The starting design is a 71-residue minibinder that sits against immunity protein 8 of a Streptomyces polymorphic toxin system, meeting it mainly through two helices and a strand.

Starting design: SKLSEANKEIMRKYYRYLKLLEERGFAENVEYVEGDDKVGAKAKTKNLTFEELIRLQREFEERERRRAARQ

Target: MEKVTVPAGLKSALSEKFGGVGDPEFLLSEISLAGDTENLTLSMHVTVALGSERREKWLLRLELSGGDAEAALPHAPAETYNWLALMVQANVIEWWHTRNTAPNIPEPPRRIG

Here is the predicted structure of the unmutated complex.
């Protein structure tokens, strides 16, 4: 699996905190891409804030295919990053609510901290 | 545990995005569920060209601006 440069705009779009005030808030970090132009794996850490005193850190791997993979490549138009970021946010929320998988997260994420 | 309203709104926004794709022929089988014990949005999507993605993104953002102005 070959490492792919993460566009700065995509990294920025993914690093925005989401979840809002309350339980939980999410922060995406340590973002990396690997694979080829048709199938990319987007790997990241998700920090989950559970109230004022507890945090969990999880390793998430999202599979991107077709147009989603193309939207993550360095030559993609900047407009595509917002679509991709929204999809990622939705997958994180679904994963957290179910504690299992989501449409683009085929394997249950692993807690790392 | 309870899903915050902010997170629910993100899920609803994603669902609206998938519905726009469906309207334009780039997605099918769009499904959305929101309840006490489940939340999810999914679709079978098609590959788009960069030109199509740009047009769809611009249209979606305009729809979202109009929706926000009504509220």
């Amino acid at each position: 699996m070959e490492k792919v440069t993460v566009p700065a705009g995509l990294k920025s779009a993914l690093s925005e905190k989401f979840g809002g005030v309350g339980d939980p808030e999410f922060l995406l970090s340590e973002i990396s891409l690997a694979g080829d132009t048709e199938n990319l794996t987007l790997s990241m850490h998700v920090t989950v804030a559970l109230g004022s005193e507890r945090r969990e850190k999880w390793l998430l791997r999202l599979e991107l295919s077709g147009g989603d993979a193309e939207a993550a490549l360095p030559h993609a138009p900047a407009e595509t990053y917002n679509w991709l970021a929204l999809m990622v946010q939705a997958n994180v929320i679904e994963w957290w609510h179910t504690r299992n998988t989501a449409p683009n997260i085929p394997e249950p994420p692993r807690r790392i901290g | 545990s309870k899903l915050s309203e902010a997170n629910k709104e993100i899920m609803r926004k994603y669902y609206r995005y998938l519905k726009l794709l469906e309207e334009r022929g780039f997605a099918e089988n769009v499904e959305y569920v929101e309840g006490d014990d489940k939340v999810g949005a999914k679709a079978k999507t098609k590959n788009l060209t960069f030109e199509e993605l740009i047009r769809l993104q611009r249209e979606f953002e305009e729809r979202e601006r109009r929706r926000a102005a009504r509220q």

On the binder's first helix, N7, I10, M11, K13 and Y14 cover a largely nonpolar target surface that includes L86, M87, A90 and I93, while Y17 meets target W83. On the second helix, F50 lies against target E70, A76 and P77, Q57 touches target W83, and R58 forms a salt bridge with target E79. V39, on the binder's second strand, rests against target H97.

All structures and binding changes here are computed by a model, not measured. Each mutant carries one or more swaps in the binder and is compared with the parent, the best design up to that point.

The first mutant, S4Q, scores far below the parent. Serine 4 lies in a loop beside target D23, and the longer glutamine keeps that contact. Binder S1 and L3 also reach D23, while a few contacts fade elsewhere, including that of binder Y14 with target L86. These small shifts do not readily explain so large a drop.

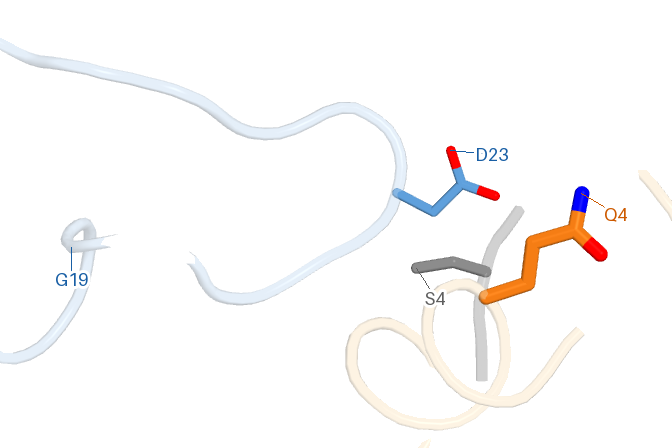
S4Q is shown with the old side chain in gray, the new one in orange, and target G19 and D23 in blue. Only one of the repeated predictions is pictured each time, with dashes for its possible hydrogen bonds; the description keeps to bonds found in a majority of the models.

S4K, at the same site, is predicted to weaken binding greatly. A lysine might be expected to pair with the acidic target D23, but it loses serine's contact and finds no lasting partner. A nearby opposite charge does not guarantee a salt bridge.

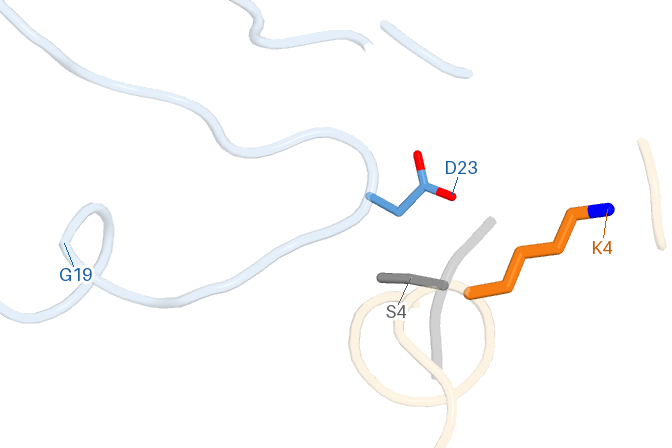
S4K appears beside target G19 and D23.

Combining N7S, M11P and F50H puts the mutant far behind in the prediction. The binder cannot be placed reliably, so there are no new contacts to read. Proline may disrupt the first helix where methionine covered target A90 and I93, and histidine is more polar than the phenylalanine it replaces, but the swaps cannot be judged separately.

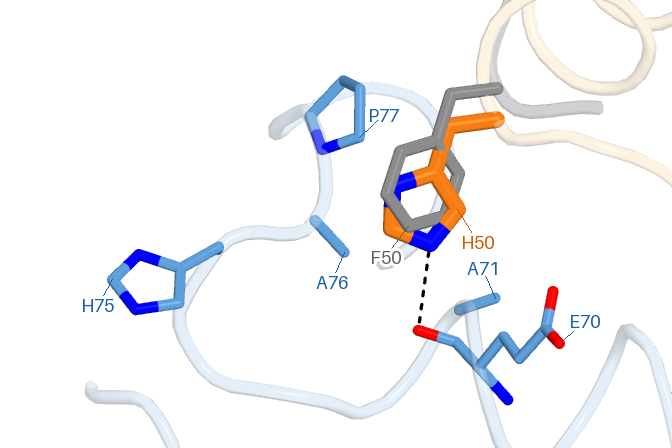
F50H is drawn with target E70, A71, H75, A76 and P77.

N7M alone is expected to reduce affinity sharply. Methionine keeps asparagine's contact with target I93 and extends to target F26. That looks like a reasonable hydrophobic match, so the contacts leave the loss unexplained.

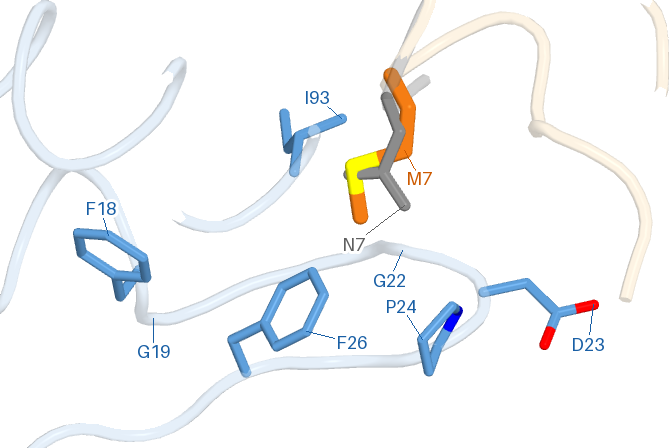
N7M is shown among target residues including F18, P24, F26 and I93.

The mutant carrying N7R, V39L and F50H scores far below the parent. These positions previously met target I93, H97 and the patch around P77, respectively, and now no dependable binding arrangement emerges. A long, charged arginine may fit poorly beside I93, though either of the other swaps could contribute.

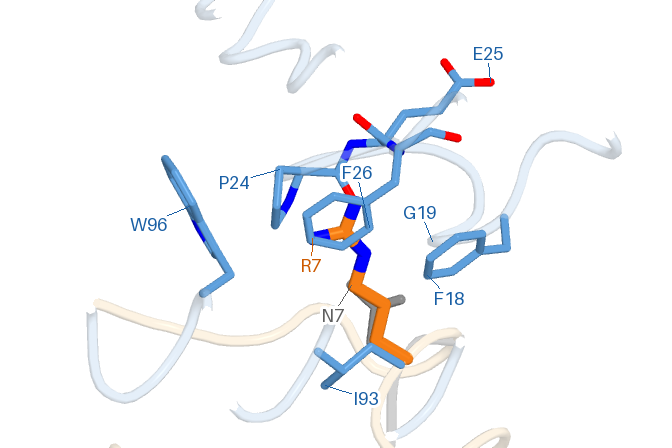
N7R is laid onto the parent's pose, near target residues including F26, I93 and W96.

With Q57F, the design comes out ahead in the prediction. Glutamine touched target W83, and phenylalanine keeps that contact while reaching target E79 and N82. Its broad ring probably covers the tryptophan and its surroundings better than a polar amide does. Binder K42 and N47 lose their contacts with target P103 and G66, apparently at a tolerable cost. This mutant becomes the parent.

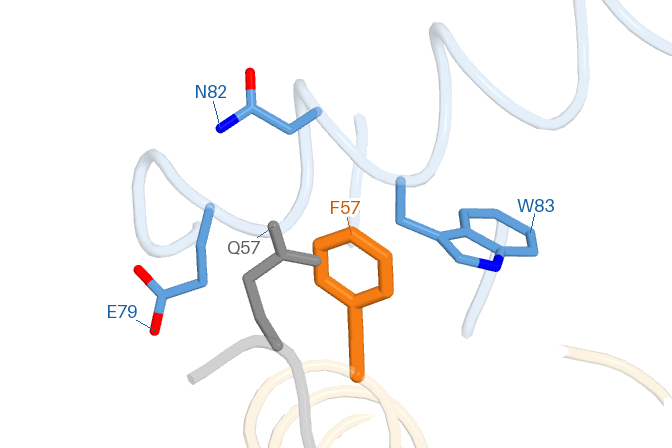
Q57F is drawn with target E79, N82 and W83.

Y17E leaves predicted binding about the same. In the parent, this tyrosine both touches target W83 and hydrogen bonds to it. Glutamate keeps the contact without the bond, while binder L21 and L56 close in on W83 and may compensate. The swap is not kept.

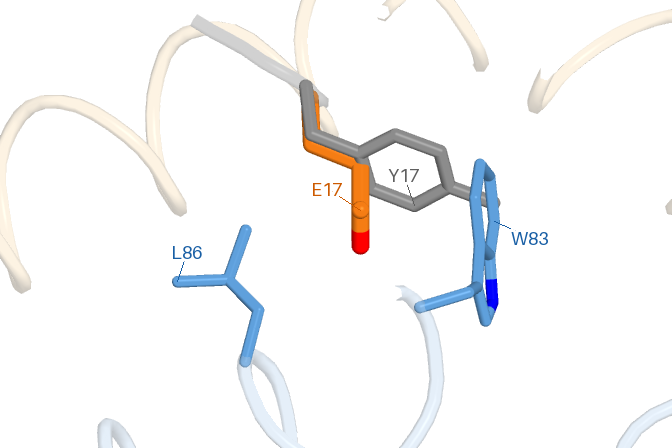
Y17E appears beside target W83 and L86.

Together, V39I, A41F and I54L are predicted to strengthen binding. On the strand, isoleucine keeps a contact with target H97 that had become marginal for valine. Position 41 retains its backbone hydrogen bond to target E94, and its new ring lies against target A90, E94 and P103. On the second helix, leucine reaches target E79 as well as P77. Larger nonpolar side chains plausibly fill the interface better, although no one swap can take the credit. All three pass into the parent.

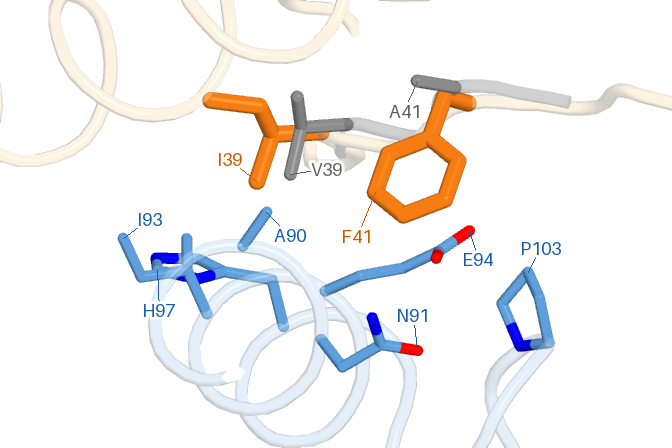
A41F and V39I are shown with target residues including A90, E94, H97 and P103.

A mutant with I39V, F50K and F57Q falls far behind in the prediction. Binder F50 spanned target E70, A71, A76, P77 and T80, whereas lysine touches only P77. Valine still meets target H97, and the restored glutamine hydrogen bonds to the target backbone at E79 and T80 but loses N82. Undoing the favorable Q57F probably costs something, and lysine seems a poor substitute for a ring that covered a whole patch.

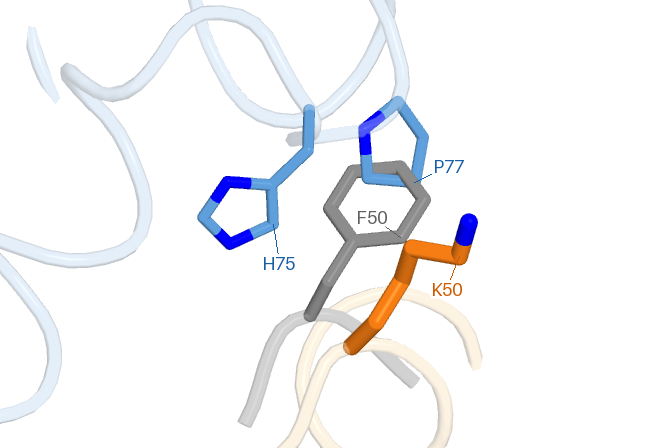
F50K is shown near target H75 and P77, with the parent laid onto the mutant's pose.

L53Q scores below the parent. Leucine, on the second helix, lies against target D68 and W83, while glutamine stays against W83 and hydrogen bonds to D68. A polar group must shed water to enter an interface, and the new bond may not repay both that cost and the lost hydrophobic surface.

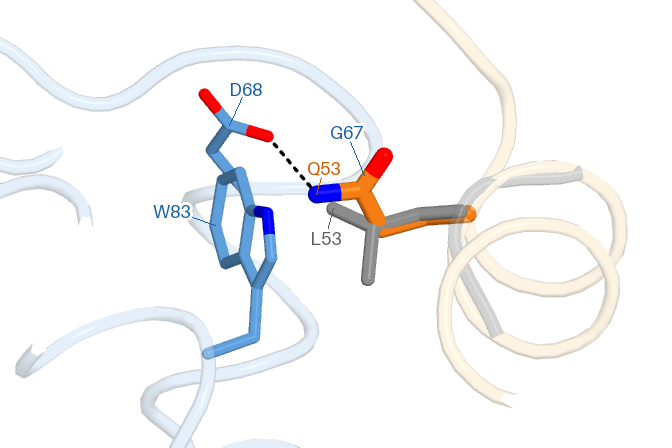
L53Q is drawn with target G67, D68 and W83.

When L53Q is joined by M11L and L54F, the result is again expected to reduce affinity. Glutamine repeats its bond to target D68. Leucine 11 keeps target A90 and I93 but lacks methionine's contact with E94, and phenylalanine 54 trades target E79 for T80. Binder Y17 also loses its hydrogen bond to target W83. Whatever their individual effects, the added swaps do not rescue L53Q.

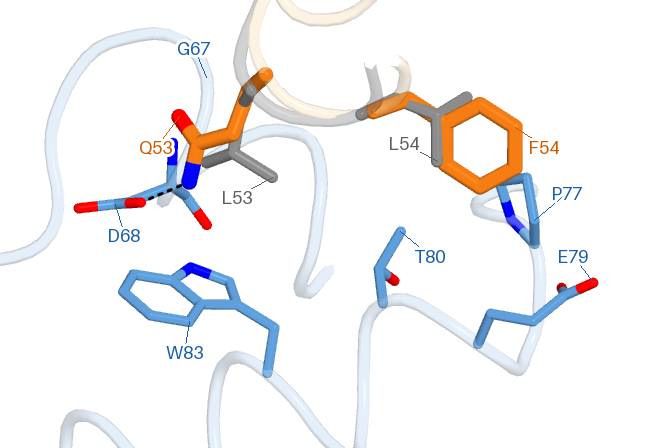
L53Q and L54F appear with target residues including D68, P77, T80 and W83.

Y14R is predicted to weaken binding. Tyrosine lies across target L86, M87 and A90, and arginine loses L86. Binder F41 also slips away from target A90. This nonpolar stretch offers a charge little in return, so it probably suits an aromatic ring better.

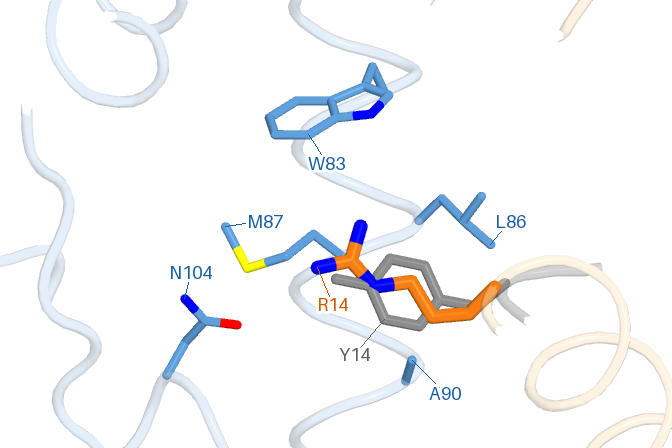
Y14R is shown with target residues including L86, M87 and A90.

The combination of N7T, I39K and F41R comes out behind in the prediction. Threonine keeps target I93 but gives up asparagine's contact with target G19 and its hydrogen bond to the backbone of P24. Lysine loses hold of target H97, and arginine merely grazes target E94, without the backbone bond. Placing charges on the strand may have loosened it, though the threonine's share is unknown.

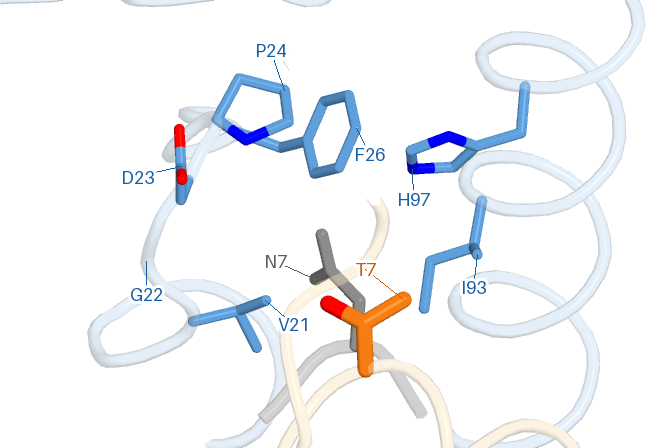
N7T is drawn among target residues including P24, F26, I93 and H97.

N7S, Y17R and E34D together are expected to enhance affinity. Serine keeps only the contact with target I93, suggesting that asparagine's bond to target P24 is dispensable. Arginine lies against target W83, as tyrosine did, and hydrogen bonds to its backbone. A positive charge can interact favorably with a tryptophan ring, which may help here. Position 34, on the first strand, has no stable target contact before or after. The source of the gain is not isolated, and all three swaps are carried forward.

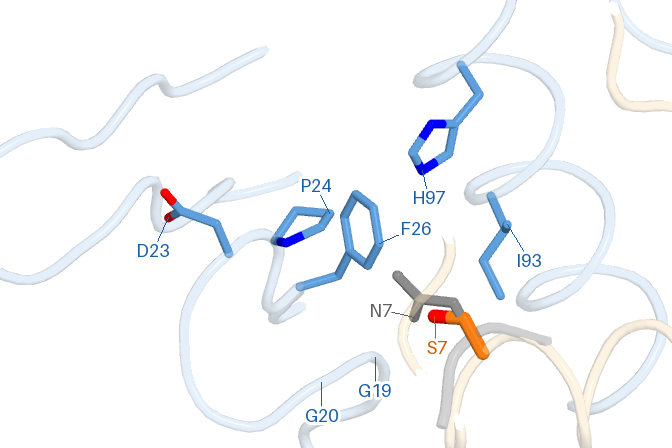
N7S appears among target residues including G19, P24, F26 and I93.

With M11G, R17Y and F50K, the mutant scores far below this parent. The binder sits differently: lysine 50 leaves phenylalanine's patch for target P24, F26 and I93, tyrosine 17 meets target L86 instead of W83, and glycine 11 only brushes target T80. Glycine removes the side chain that covered target A90, I93 and E94, and it tends to destabilize helices. Losing a hydrophobic anchor from each helix probably lets the binder shift.

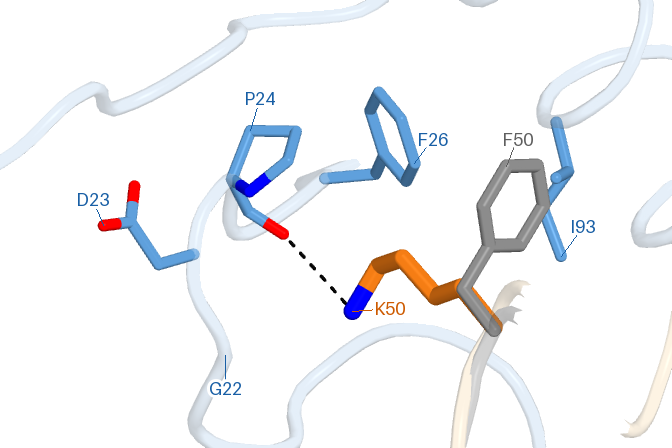
F50K is shown near target residues including P24, F26 and I93, with the parent laid onto the mutant's pose.

R17Y with G35E and L48I is predicted to weaken binding greatly. Tyrosine still touches target W83 but lacks arginine's bond to its backbone. Binder L48 made a backbone-to-backbone hydrogen bond with target G67, which isoleucine hardly reaches, perhaps because branching close to the backbone reshapes the loop. Loop position 35 has no lasting target contact in either form. Either lost bond could matter, but their effects cannot be separated.

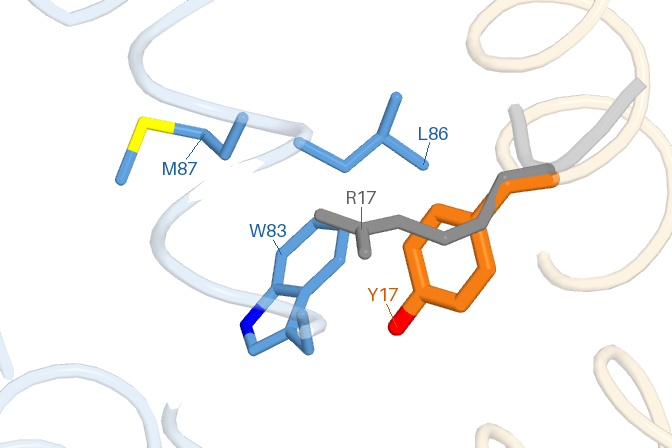
R17Y is drawn with target W83, L86 and M87.

The best design overall therefore carries N7S, Y17R, E34D, V39I, A41F, I54L and Q57F. It comes out far ahead of the starting design in the prediction, and its interface is modelled with confidence.

Final design: SKLSEASKEIMRKYYRRLKLLEERGFAENVEYVDGDDKIGFKAKTKNLTFEELLRLFREFEERERRRAARQ

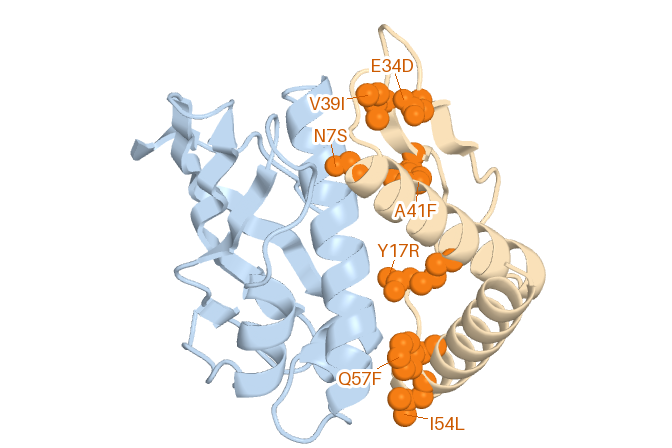
The final complex is shown with the target in pale blue, the binder in pale orange, and side chains that differ from the start as orange spheres.

Against this target, the predictions favor broad nonpolar coverage of the helical surface from W83 to H97 and of the patch around A76 and P77. On the binder's first helix, that means hydrophobic I10 and M11 and an aromatic Y14. On the second, it means a ring at 50, leucine at 53 and phenylalanine at 57, with R58 pairing with target E79. Single swaps support the choices at 14, 53 and 57. The evidence is less direct for nonpolar side chains at 39 and 41, a small serine at 7, arginine at 17 beside target W83, and the backbone bonds from binder 41 and 48 to target E94 and G67.

The predictions disfavor long side chains at binder positions 4 and 7, and combinations that put proline or glycine at 11, histidine or lysine at 50, or positive charges at 39 and 41. They also caution against giving up a well-placed hydrophobic side chain merely to gain a hydrogen bond.